Student: The target is a DUF1476 domain-containing protein from Phycisphaerae: MSESGFERREEGFEAKFHAEGDQKFRLEMRRDKLFAQWVSGQLELSGEDAEAYAKTVIRADLQEPGDQDVIAKVQADLAAKGIEISAAELQEELDLCAEDAAAENG

The starting binder is an antibody Fv: VH: QVQLQESGPGLVKPSETLSLTCTVSGYSITSGDNWNWIRQPFGKGLEWMGYIDYSGDTVFNPSLKNRVTISRDTSKNQFSLKLSSVTAADTAVYYCARDEYPPRFAYWGQGTTVTVSS VL: DIQMTQSPSSLSASVGDRVTITCRASQDIDDYLNWYQQKPGKAPKLLIYYAFLLQSGVPSRFSGSGSGTDYTFTISSLQPEDIATYFCQQGDSPPYTFGGGTKLEIK

The two are predicted to dock like this:
């Protein structure tokens, strides 16, 4: 296997600027899926309904940078079912999901 | 507005080297993303050939290893394909394409046909 | 290499029909699956990325679904301008690979 063709992305942190974008997206999508699984449990969703819900979480995350669209969307969904969870508590769970995502890909 | 345009000879003799250039406008090839070559034999599927990234590193399809080189001329905002030892099986439409994160090809050139014939 | 098996290879349908095309990967590609439309003499056009995300400017009658190894592309109500060949492509890992294509025709 030629080192020049496959090695370029593994060398040092400088080569990571390009690879960092791809890795960041992968970690964020895994985080969002884990978070959506947890929220689905709160909403008593399963199967195809939980899968559909996860897509809505991912779409919300991609609307703008940062976590606030995801948190606001999820908080509203929970509130519509009579479940009150603060933005701070949701952020804590999202952060735990981010840690779990990193450990899986780590 | 990002645009990609392939150029190069449309006819190449067997055993020689196919050489194509992609000229990019509206975005610097050193600013980000991967700069790809993809080919399509007539009436058939697409085959990814490889890319050169914004930093100049390359990745090639293993099925074409030893025959593919991708390089760039950053002063002209161009990247180029060389495919050595061509045969009739290399007759195809050749596209250049920009991929974004995650890997997906949202920007393509119009394609250029290369025929390998005596 | 990740093999992409796309079916059917050709499909004939009427305007207004729901059209479904499937794509199976030889291993889990974690939703890194893109769908393209290609008209004769033209480059492919990206429609769907990450299995279900609609590319900007693409009509909402196009959608994608699936996970793991099994993915589905749907046109909810076929329009005359949707005559084309459709391809799936995995973006999980190089070498990036495409399905064999589905040629869609109007009856």
């Amino acid at each position: 296997m030629s080192e020049s063709g496959f090695e370029r992305r593994e060398e040092g942190f400088e080569a990571k600027f390009h690879a960092e974008g791809d890795q960041k997206f992968r970690l964020e999508m895994r985080r969002d899926k884990l978070f959506a699984q947890w929220v689905s449990g709160q909403l008593e969703l399963s199967g195809e309904d939980a899968e559909a819900y996860a897509k809505t979480v991912i779409r919300a995350d991609l609307q703008e940078p940062g976590d606030q669209d995801v948190i606001a969307k999820v908080q509203a969904d929970l509130a519509a079912k009579g479940i009150e969870i603060s933005a701070a508590e949701l952020q804590e769970e999202l952060d735990l999901c981010a840690e779990d995502a990193a450990a899986e890909n780590g | 507005q990002v645009q990609l345009q392939e150029s190069g000879p449309g006819l190449v003799k067997p055993s020689e080297t196919l050489s194509l250039t992609c000229t990019v406008s509206g975005y610097s090839i050193t600013s980000g993303d991967n700069w790809n070559w993809i080919r399509q034999p007539f009436g058939k599927g697409l085959e990814w050939m490889g890319y050169i990234d914004y930093s100049g590193d390359t990745v090639f399809n293993p099925s074409l290893k030893n025959r593919v080189t991708i390089s760039r001329d950053t002063s002209k905002n161009q990247f180029s394909l060389k495919l050595s030892s061509v045969t009739a099986a290399d007759t195809a439409v050749y596209y250049c394409a920009r991929d974004e994160y995650p890997p997906r090809f949202a920007y393509w050139g119009q394609g250029t046909t290369v025929t390998v014939s005596s | 290499d990740i093999q992409m098996t796309q079916s059917p290879s050709s499909l004939s349908a009427s305007v207004g029909d729901r059209v479904t095309i499937t794509c199976r990967a030889s291993q889990d590609i974690d939703d890194y699956l893109n769908w393209y439309q290609q008209k004769p003499g033209k480059a492919p056009k990206l429609l769907i990325y990450y299995a279900f995300l609609l590319q900007s400017g693409v009509p909402s009658r196009f959608s994608g679904s699936g996970s793991g190894t099994d993915y589905t592309f749907t046109i909810s109500s076929l329009q005359p301008e949707d005559i084309a060949t459709y391809f799936c492509q995995q973006g999980d890992s190089p070498p990036y690979t495409f399905g064999g294509g589905t040629k869609l025709e109007i009856k």

How does it sit?

Tutor: All structures and outcomes here are computed, with no binding measurements behind them. Numbering runs sequentially along each chain; H: and L: mark the binder's heavy and light chains, and target residues have no prefix.

The Fv lies mainly against helices. H:Pro102, L:Tyr32 and L:Tyr50 gather around Phe25, while L:Phe52 and L:Leu53 cover a stretch from Lys55 to Leu62. L:Asp30 and L:Asp31 form salt bridges with Lys33, and L:Asp92 with Arg26.

Student: What does L:Leu53Asn/L:Asp92Glu do in round one?

Tutor: The leucine rests on Leu62, and the aspartate pairs with Arg26. Predicted affinity falls, so the start remains the current lead. Glutamate keeps the salt bridge, but asparagine only grazes Arg59 and Leu62, suggesting a cost from lost hydrophobic packing.

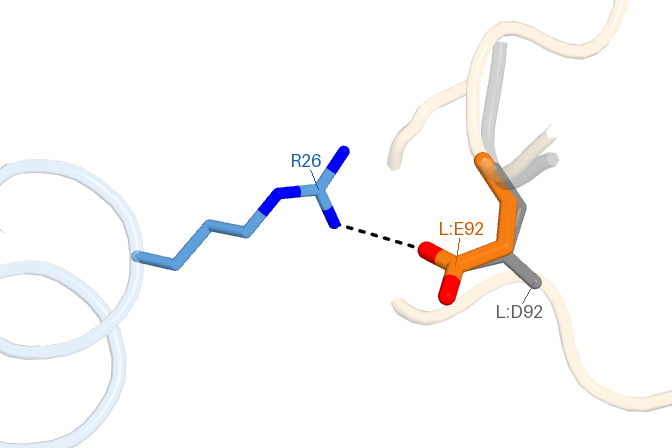
L:Asp92Glu beside Arg26, with old side chains gray, new ones orange and target residues blue. Here and below, any dashes link polar atoms that lie close in one sampled model; only those that persist from model to model count as bonds in the text.

Student: What about H:Tyr101Lys/L:Tyr50Thr/L:Phe52Arg?

Tutor: H:Tyr101 touches His18, Gly21 and Asp22; L:Tyr50 touches Phe25, Met29 and Lys33; L:Phe52 touches Lys55, Ile58 and Arg59. Computed binding goes down sharply. The binder cannot be placed reliably, so there are no contacts to interpret, though losing three aromatic rings plausibly removes too much packing.

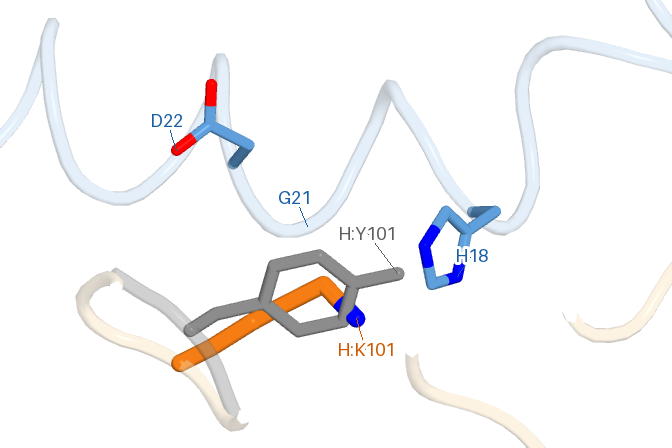
H:Tyr101Lys overlaid on the earlier pose, near His18, Gly21 and Asp22.

Student: And H:Ser55Asp/H:Tyr101Pro?

Tutor: The serine has no stable contact, while the tyrosine lies against His18, Gly21 and Asp22. Predicted affinity rises, making this the current lead. The binder shifts, with proline against Gly21 and Asp22 and H:Asp55 unengaged. Proline may stiffen the loop usefully, but the contacts do not explain the gain.

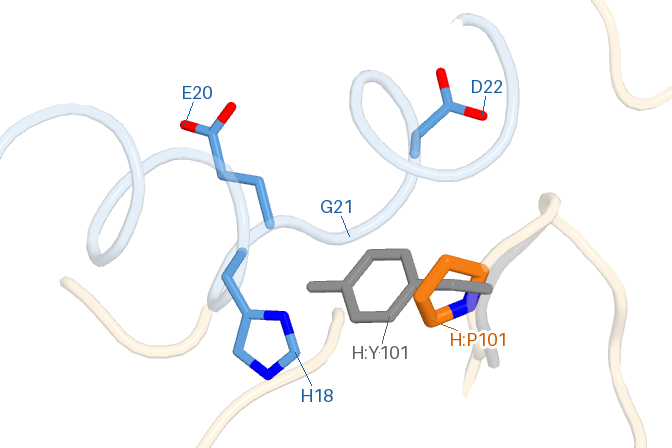
H:Tyr101Pro with His18, Glu20, Gly21 and Asp22.

Student: Building on that, how does H:Pro102Val/L:Leu53Ile fare?

Tutor: The proline sits on Phe25 and the leucine on Leu62. The pair is predicted to be harmless but no better, and is not kept. Both contacts survive, while H:Val102 adds a backbone hydrogen bond to Asp22 and isoleucine reaches Arg59. Similar nonpolar side chains seem to do the same job.

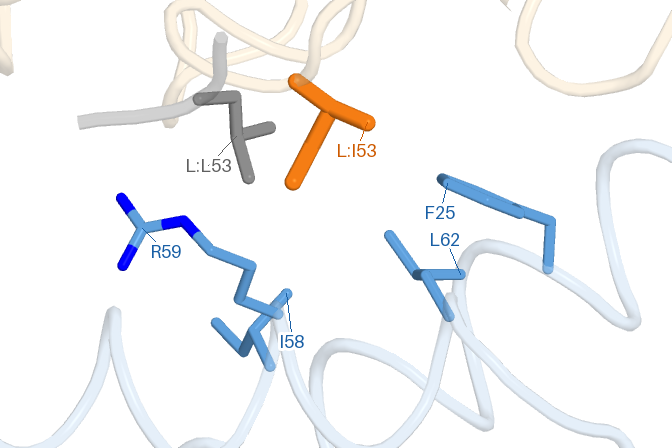
L:Leu53Ile among Phe25, Ile58, Arg59 and Leu62.

Student: What happens with H:Pro101Leu/L:Gly91Leu?

Tutor: The proline meets Gly21 and Asp22, and L:Gly91 just brushes Arg26. Computed binding holds level, so the current lead stays. H:Leu101 keeps both contacts, and the L:Leu91 backbone bonds to Arg26. However, L:Asp92 loses its salt bridge and L:Tyr50 leaves Phe25, so gains and losses may cancel.

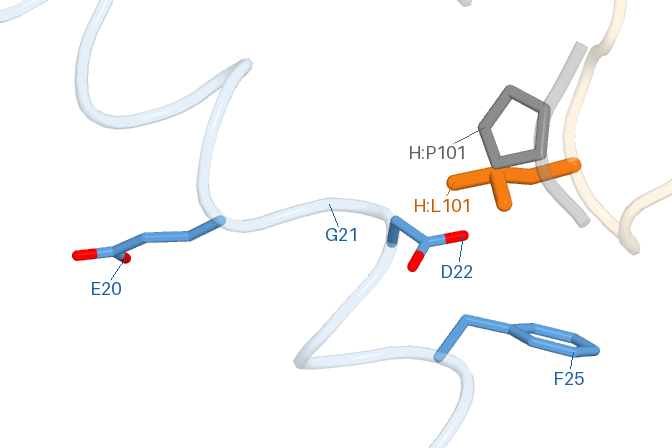
H:Pro101Leu near Glu20, Gly21, Asp22 and Phe25.

Student: Round six is H:Asp33Met/H:Tyr54Trp/L:Tyr32Glu. What follows?

Tutor: H:Asp33 has no lasting partner, H:Tyr54 bonds to the Lys16 backbone, and L:Tyr32 lies against Phe25 and Arg26. The set is predicted to be very damaging. Methionine stays unengaged and tryptophan finds Phe17. Glutamate pairs with Arg26, but gives up Phe25 and approaches the negative Asp22. Lost packing and repulsion could both contribute, as could the broken bridge from L:Asp30 to Lys33.

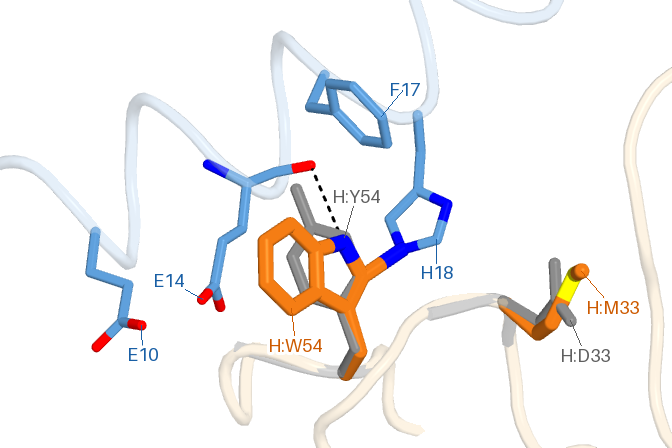
H:Asp33Met/H:Tyr54Trp with Glu10, Glu14, Phe17 and His18.

Student: How about H:Pro103Arg/L:Phe52Glu?

Tutor: The proline touches Asp22, and the phenylalanine spans Lys55, Ile58 and Arg59. Computed binding goes down. H:Arg103 adds a backbone bond to Asp22 but brings its positive charge near Arg26. Glutamate trades the ring's broad packing for a salt bridge with Arg59. Either the repulsion or that trade could be responsible.

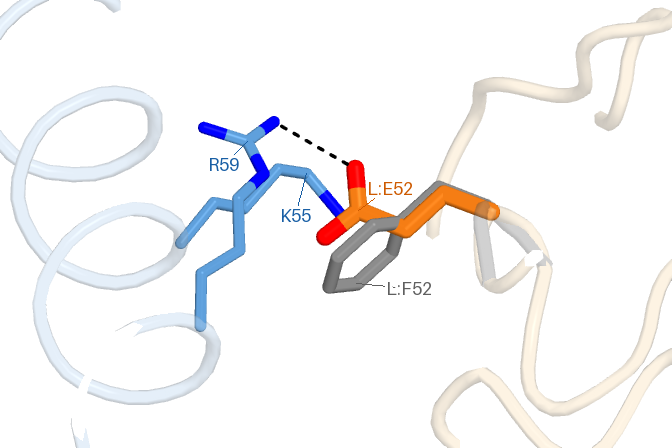
L:Phe52Glu beside Lys55 and Arg59.

Student: And H:Pro101Ala/L:Tyr32Glu?

Tutor: The proline covers Gly21 and Asp22, the tyrosine Phe25 and Arg26. Predicted affinity falls steeply. Alanine preserves the proline's contacts, while glutamate bridges to Arg26 and L:Asp92 loses its own bridge there. Two large losses now share L:Tyr32Glu, suggesting that a charge pair cannot replace the ring on Phe25.

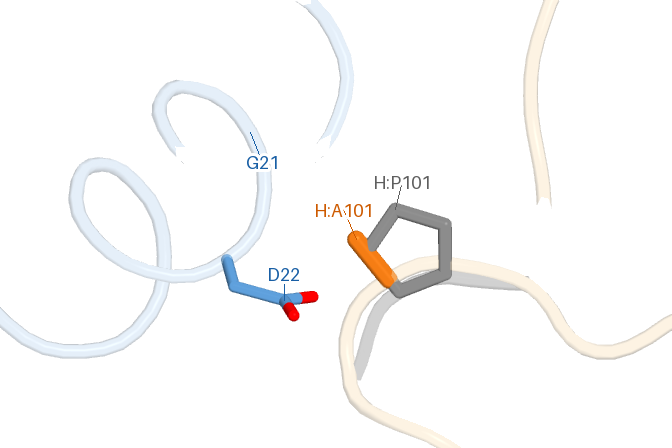
H:Pro101Ala beside Gly21 and Asp22.

Student: What does L:Tyr32Trp/L:Asp92Glu give?

Tutor: Both original residues engage Arg26, and the tyrosine also meets Phe25. The calculation disfavors the pair. Tryptophan keeps that packing and adds Met29; glutamate keeps the salt bridge, but the backbone bond to Arg26 passes to L:Gly91. The larger side chains may fit less comfortably, though the contacts show no clear cause.

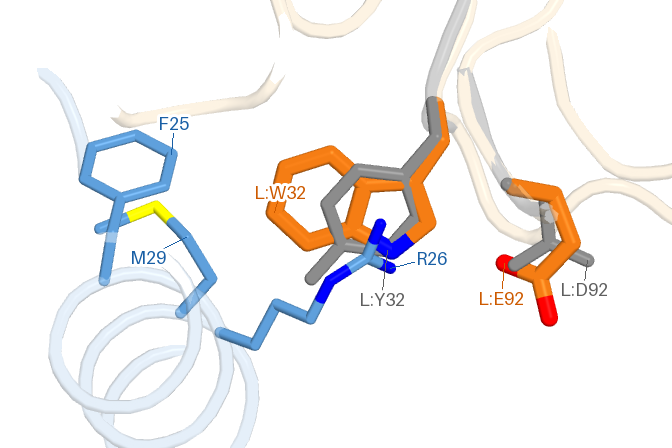
L:Tyr32Trp/L:Asp92Glu with Phe25, Arg26 and Met29.

Student: And H:Asp33Glu/H:Tyr54Asp?

Tutor: Only the tyrosine has a persistent contact, its hydrogen bond to the Lys16 backbone. The mutations are predicted to be tolerated, without displacing the current lead. Neither new residue holds on to the target, so that bond appears dispensable.

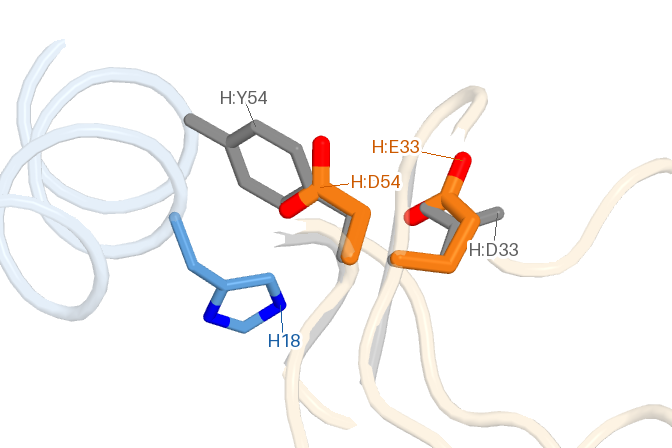
H:Asp33Glu/H:Tyr54Asp near His18.

Student: What comes of L:Tyr50Phe/L:Gly91Ile?

Tutor: The tyrosine covers Phe25 and Met29 and hydrogen-bonds to Lys33; the glycine skims Arg26. Predicted affinity is about unchanged, and the pair is left behind. Phenylalanine, lacking the hydroxyl, loses the Lys33 bond but keeps the packing and adds Ile58. The L:Ile91 backbone bonds to Arg26 as L:Asp92 lets go. The ring may matter more than its hydroxyl.

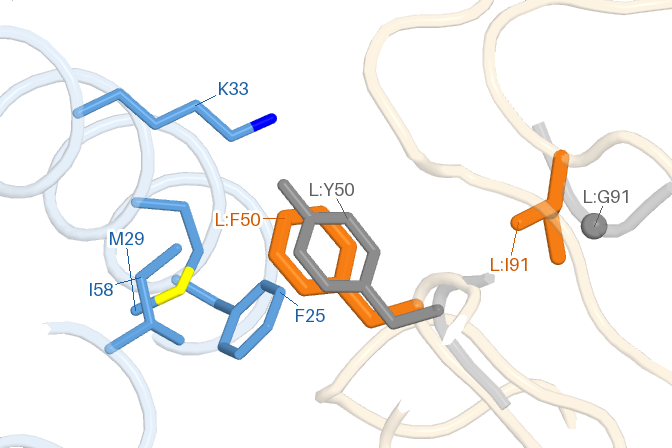
L:Tyr50Phe/L:Gly91Ile with Phe25, Met29, Lys33 and Ile58.

Student: How does H:Asp33Tyr/H:Tyr54Ser do?

Tutor: Again the aspartate starts unengaged, with H:Tyr54 bonded to the Lys16 backbone. Computed binding hardly moves, so the current lead stands. Neither replacement finds a stable partner, which suggests these positions lie at the edge of the interface.

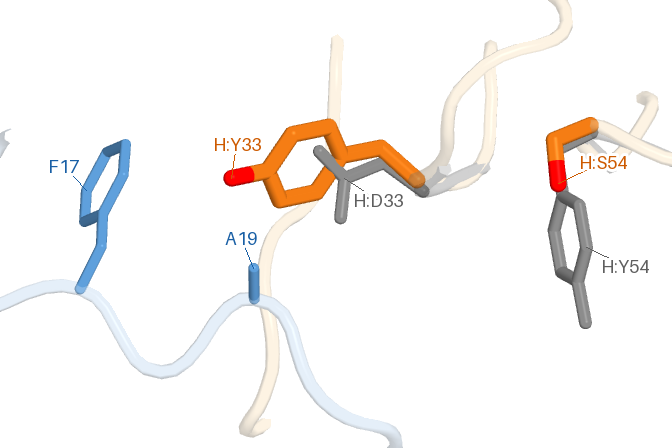
H:Asp33Tyr/H:Tyr54Ser near Phe17 and Ala19.

Student: What about H:Asp33Glu/L:Leu53Thr?

Tutor: The aspartate is free of the target, and the leucine leans on Leu62. The pair is predicted to be harmful. Glutamate remains unengaged, and threonine still meets Leu62. Since H:Asp33Glu was tolerated in another pairing, suspicion falls on threonine, which, like asparagine earlier, offers less hydrophobic surface than leucine or isoleucine.

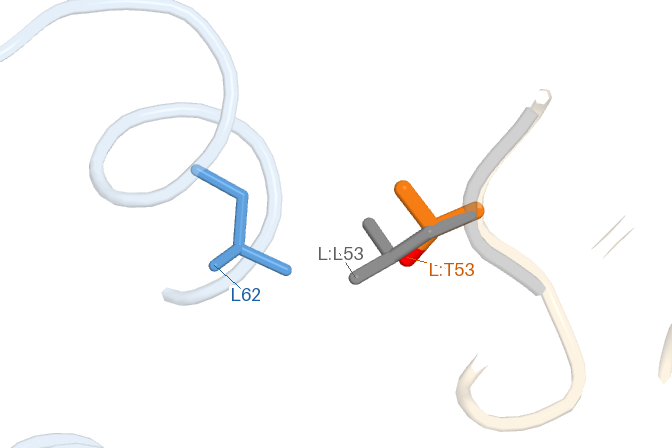
L:Leu53Thr beside Leu62.

Student: And L:Tyr50Met/L:Phe52Tyr?

Tutor: L:Tyr50 engages Phe25, Met29 and Lys33, while L:Phe52 lies across Lys55, Ile58 and Arg59. The calculation strongly disfavors this pair. Methionine only grazes Phe25 and Met29, and the new tyrosine keeps Lys55 and Arg59 but loses Ile58. Poorer coverage of the target's nonpolar side chains is a likely cause.

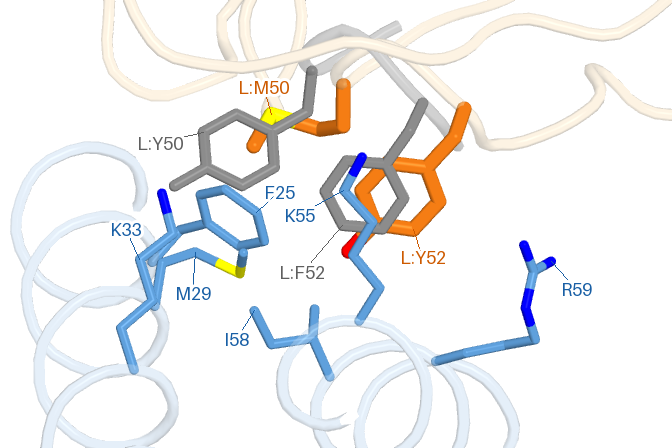
L:Tyr50Met/L:Phe52Tyr with Phe25, Met29, Lys33, Lys55, Ile58 and Arg59.

Student: What happens with H:Pro102Ala/H:Pro103Ile?

Tutor: These prolines touch Phe25 and Asp22, respectively. Computed binding goes up, and this becomes the current lead. Both contacts persist, and the alanine backbone bonds to Asp22, helped perhaps by the amide hydrogen that proline lacks. H:Val102 made that bond without a net gain, however, so the wider adjustment may matter: H:Pro101 and L:Tyr49 now reach Phe25 too.

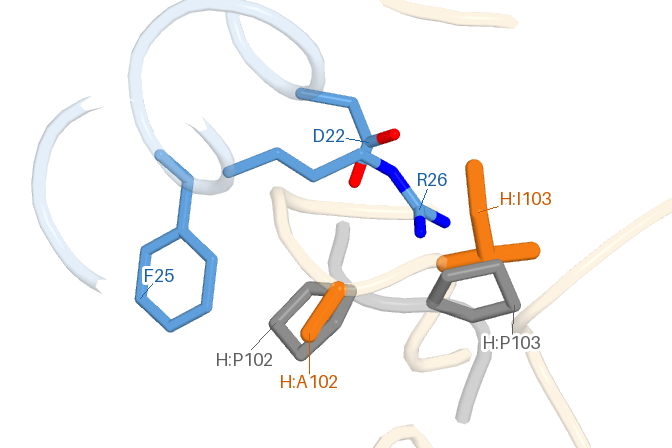
H:Pro102Ala/H:Pro103Ile with Asp22, Phe25 and Arg26.

Student: From there, what does H:Asp33Asn/H:Tyr54Ser/L:Tyr96Ile do?

Tutor: In the current lead, H:Asp33 brushes His18, H:Tyr54 rests on Ala15 and Ala19, and L:Tyr96 has no stable contact. The set is predicted to be advantageous and is carried forward. Isoleucine settles against Phe17, asparagine skims Ala19, and serine is unengaged. As the binder shifts, H:Asn34 and H:Tyr51 bond to the backbones of Ala19 and His18. Smaller side chains may let this target loop come closer, though no mutation can be credited alone.

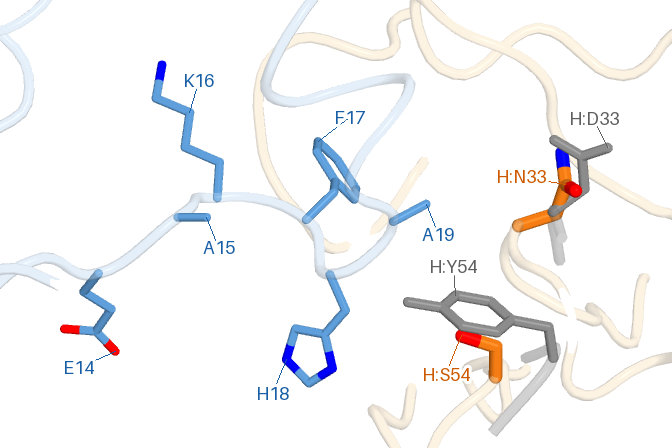
H:Asp33Asn/H:Tyr54Ser beside the target stretch from Glu14 to Ala19.

Student: And H:Asp53Leu/L:Tyr50Phe/L:Phe52Trp?

Tutor: The aspartate hydrogen-bonds to His18. The tyrosine covers Phe25 and Met29 and bonds to Lys33, while the phenylalanine spans Lys55, Ile58 and Arg59. Predicted affinity falls. Both new rings keep their packing, but the Lys33 bond disappears, leucine meets Lys16 instead of His18, and H:Tyr51 and H:Val59 also leave His18. With L:Tyr50Phe tolerated in an earlier pairing, the loosened hold on His18 is a plausible cause, though tryptophan's bulk could contribute.

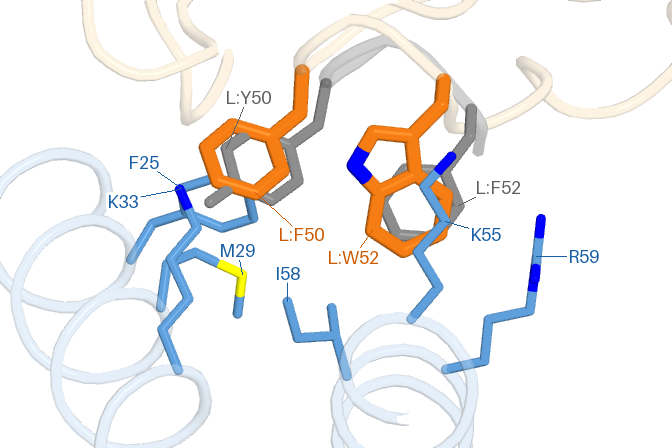
L:Tyr50Phe/L:Phe52Trp with Phe25, Met29, Lys33, Lys55, Ile58 and Arg59.

Student: Which design is best overall?

Tutor: The one from round sixteen, predicted to bind far better than the start. It carries H:Asp33Asn/H:Tyr54Ser/H:Ser55Asp/H:Tyr101Pro/H:Pro102Ala/H:Pro103Ile/L:Tyr96Ile, and its interface is modelled with confidence.

Its sequence is: VH: QVQLQESGPGLVKPSETLSLTCTVSGYSITSGNNWNWIRQPFGKGLEWMGYIDSDGDTVFNPSLKNRVTISRDTSKNQFSLKLSSVTAADTAVYYCARDEPAIRFAYWGQGTTVTVSS VL: DIQMTQSPSSLSASVGDRVTITCRASQDIDDYLNWYQQKPGKAPKLLIYYAFLLQSGVPSRFSGSGSGTDYTFTISSLQPEDIATYFCQQGDSPPITFGGGTKLEIK

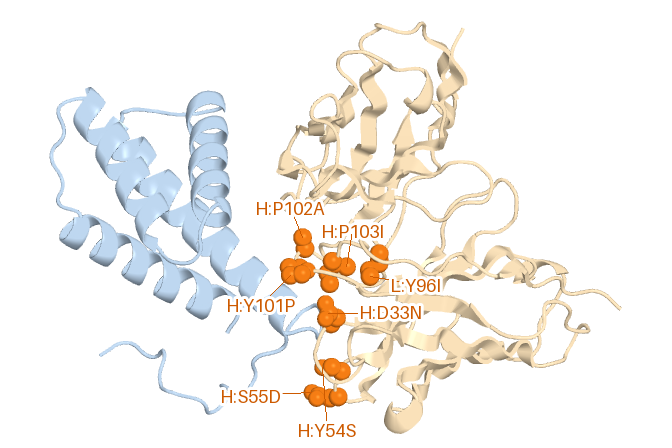
The whole final complex, target pale blue and binder pale orange, with side chains that differ from the start as orange spheres.

Student: So what does this target want from a binder?

Tutor: The predictions favor aromatic and nonpolar cover for its helices: L:Tyr32 and L:Tyr50 around Phe25, L:Phe52 over Ile58, and leucine or isoleucine at L:53 against Leu62. Alongside, the acidic L:Asp30 and L:Asp31 pair with Lys33, while the backbones of L:Gly91 and L:Asp92 hold Arg26.

In the heavy chain they favor the nonpolar H:Pro101, H:Ala102 and H:Ile103, the latter two offering backbone bonds to Asp22. They also favor engaging the target's loop, with L:Ile96 on Phe17 and hydrogen bonds from H:Asn34, H:Tyr51 and H:Asp53 around His18 and Ala19.

Because mutations came in groups, the warnings are inferences. The predictions argue against replacing the light chain's three central rings with charged or nonaromatic residues, making L:53 polar, lengthening L:Asp92, giving up the His18 bonds, or placing like charges beside Asp22 or Arg26.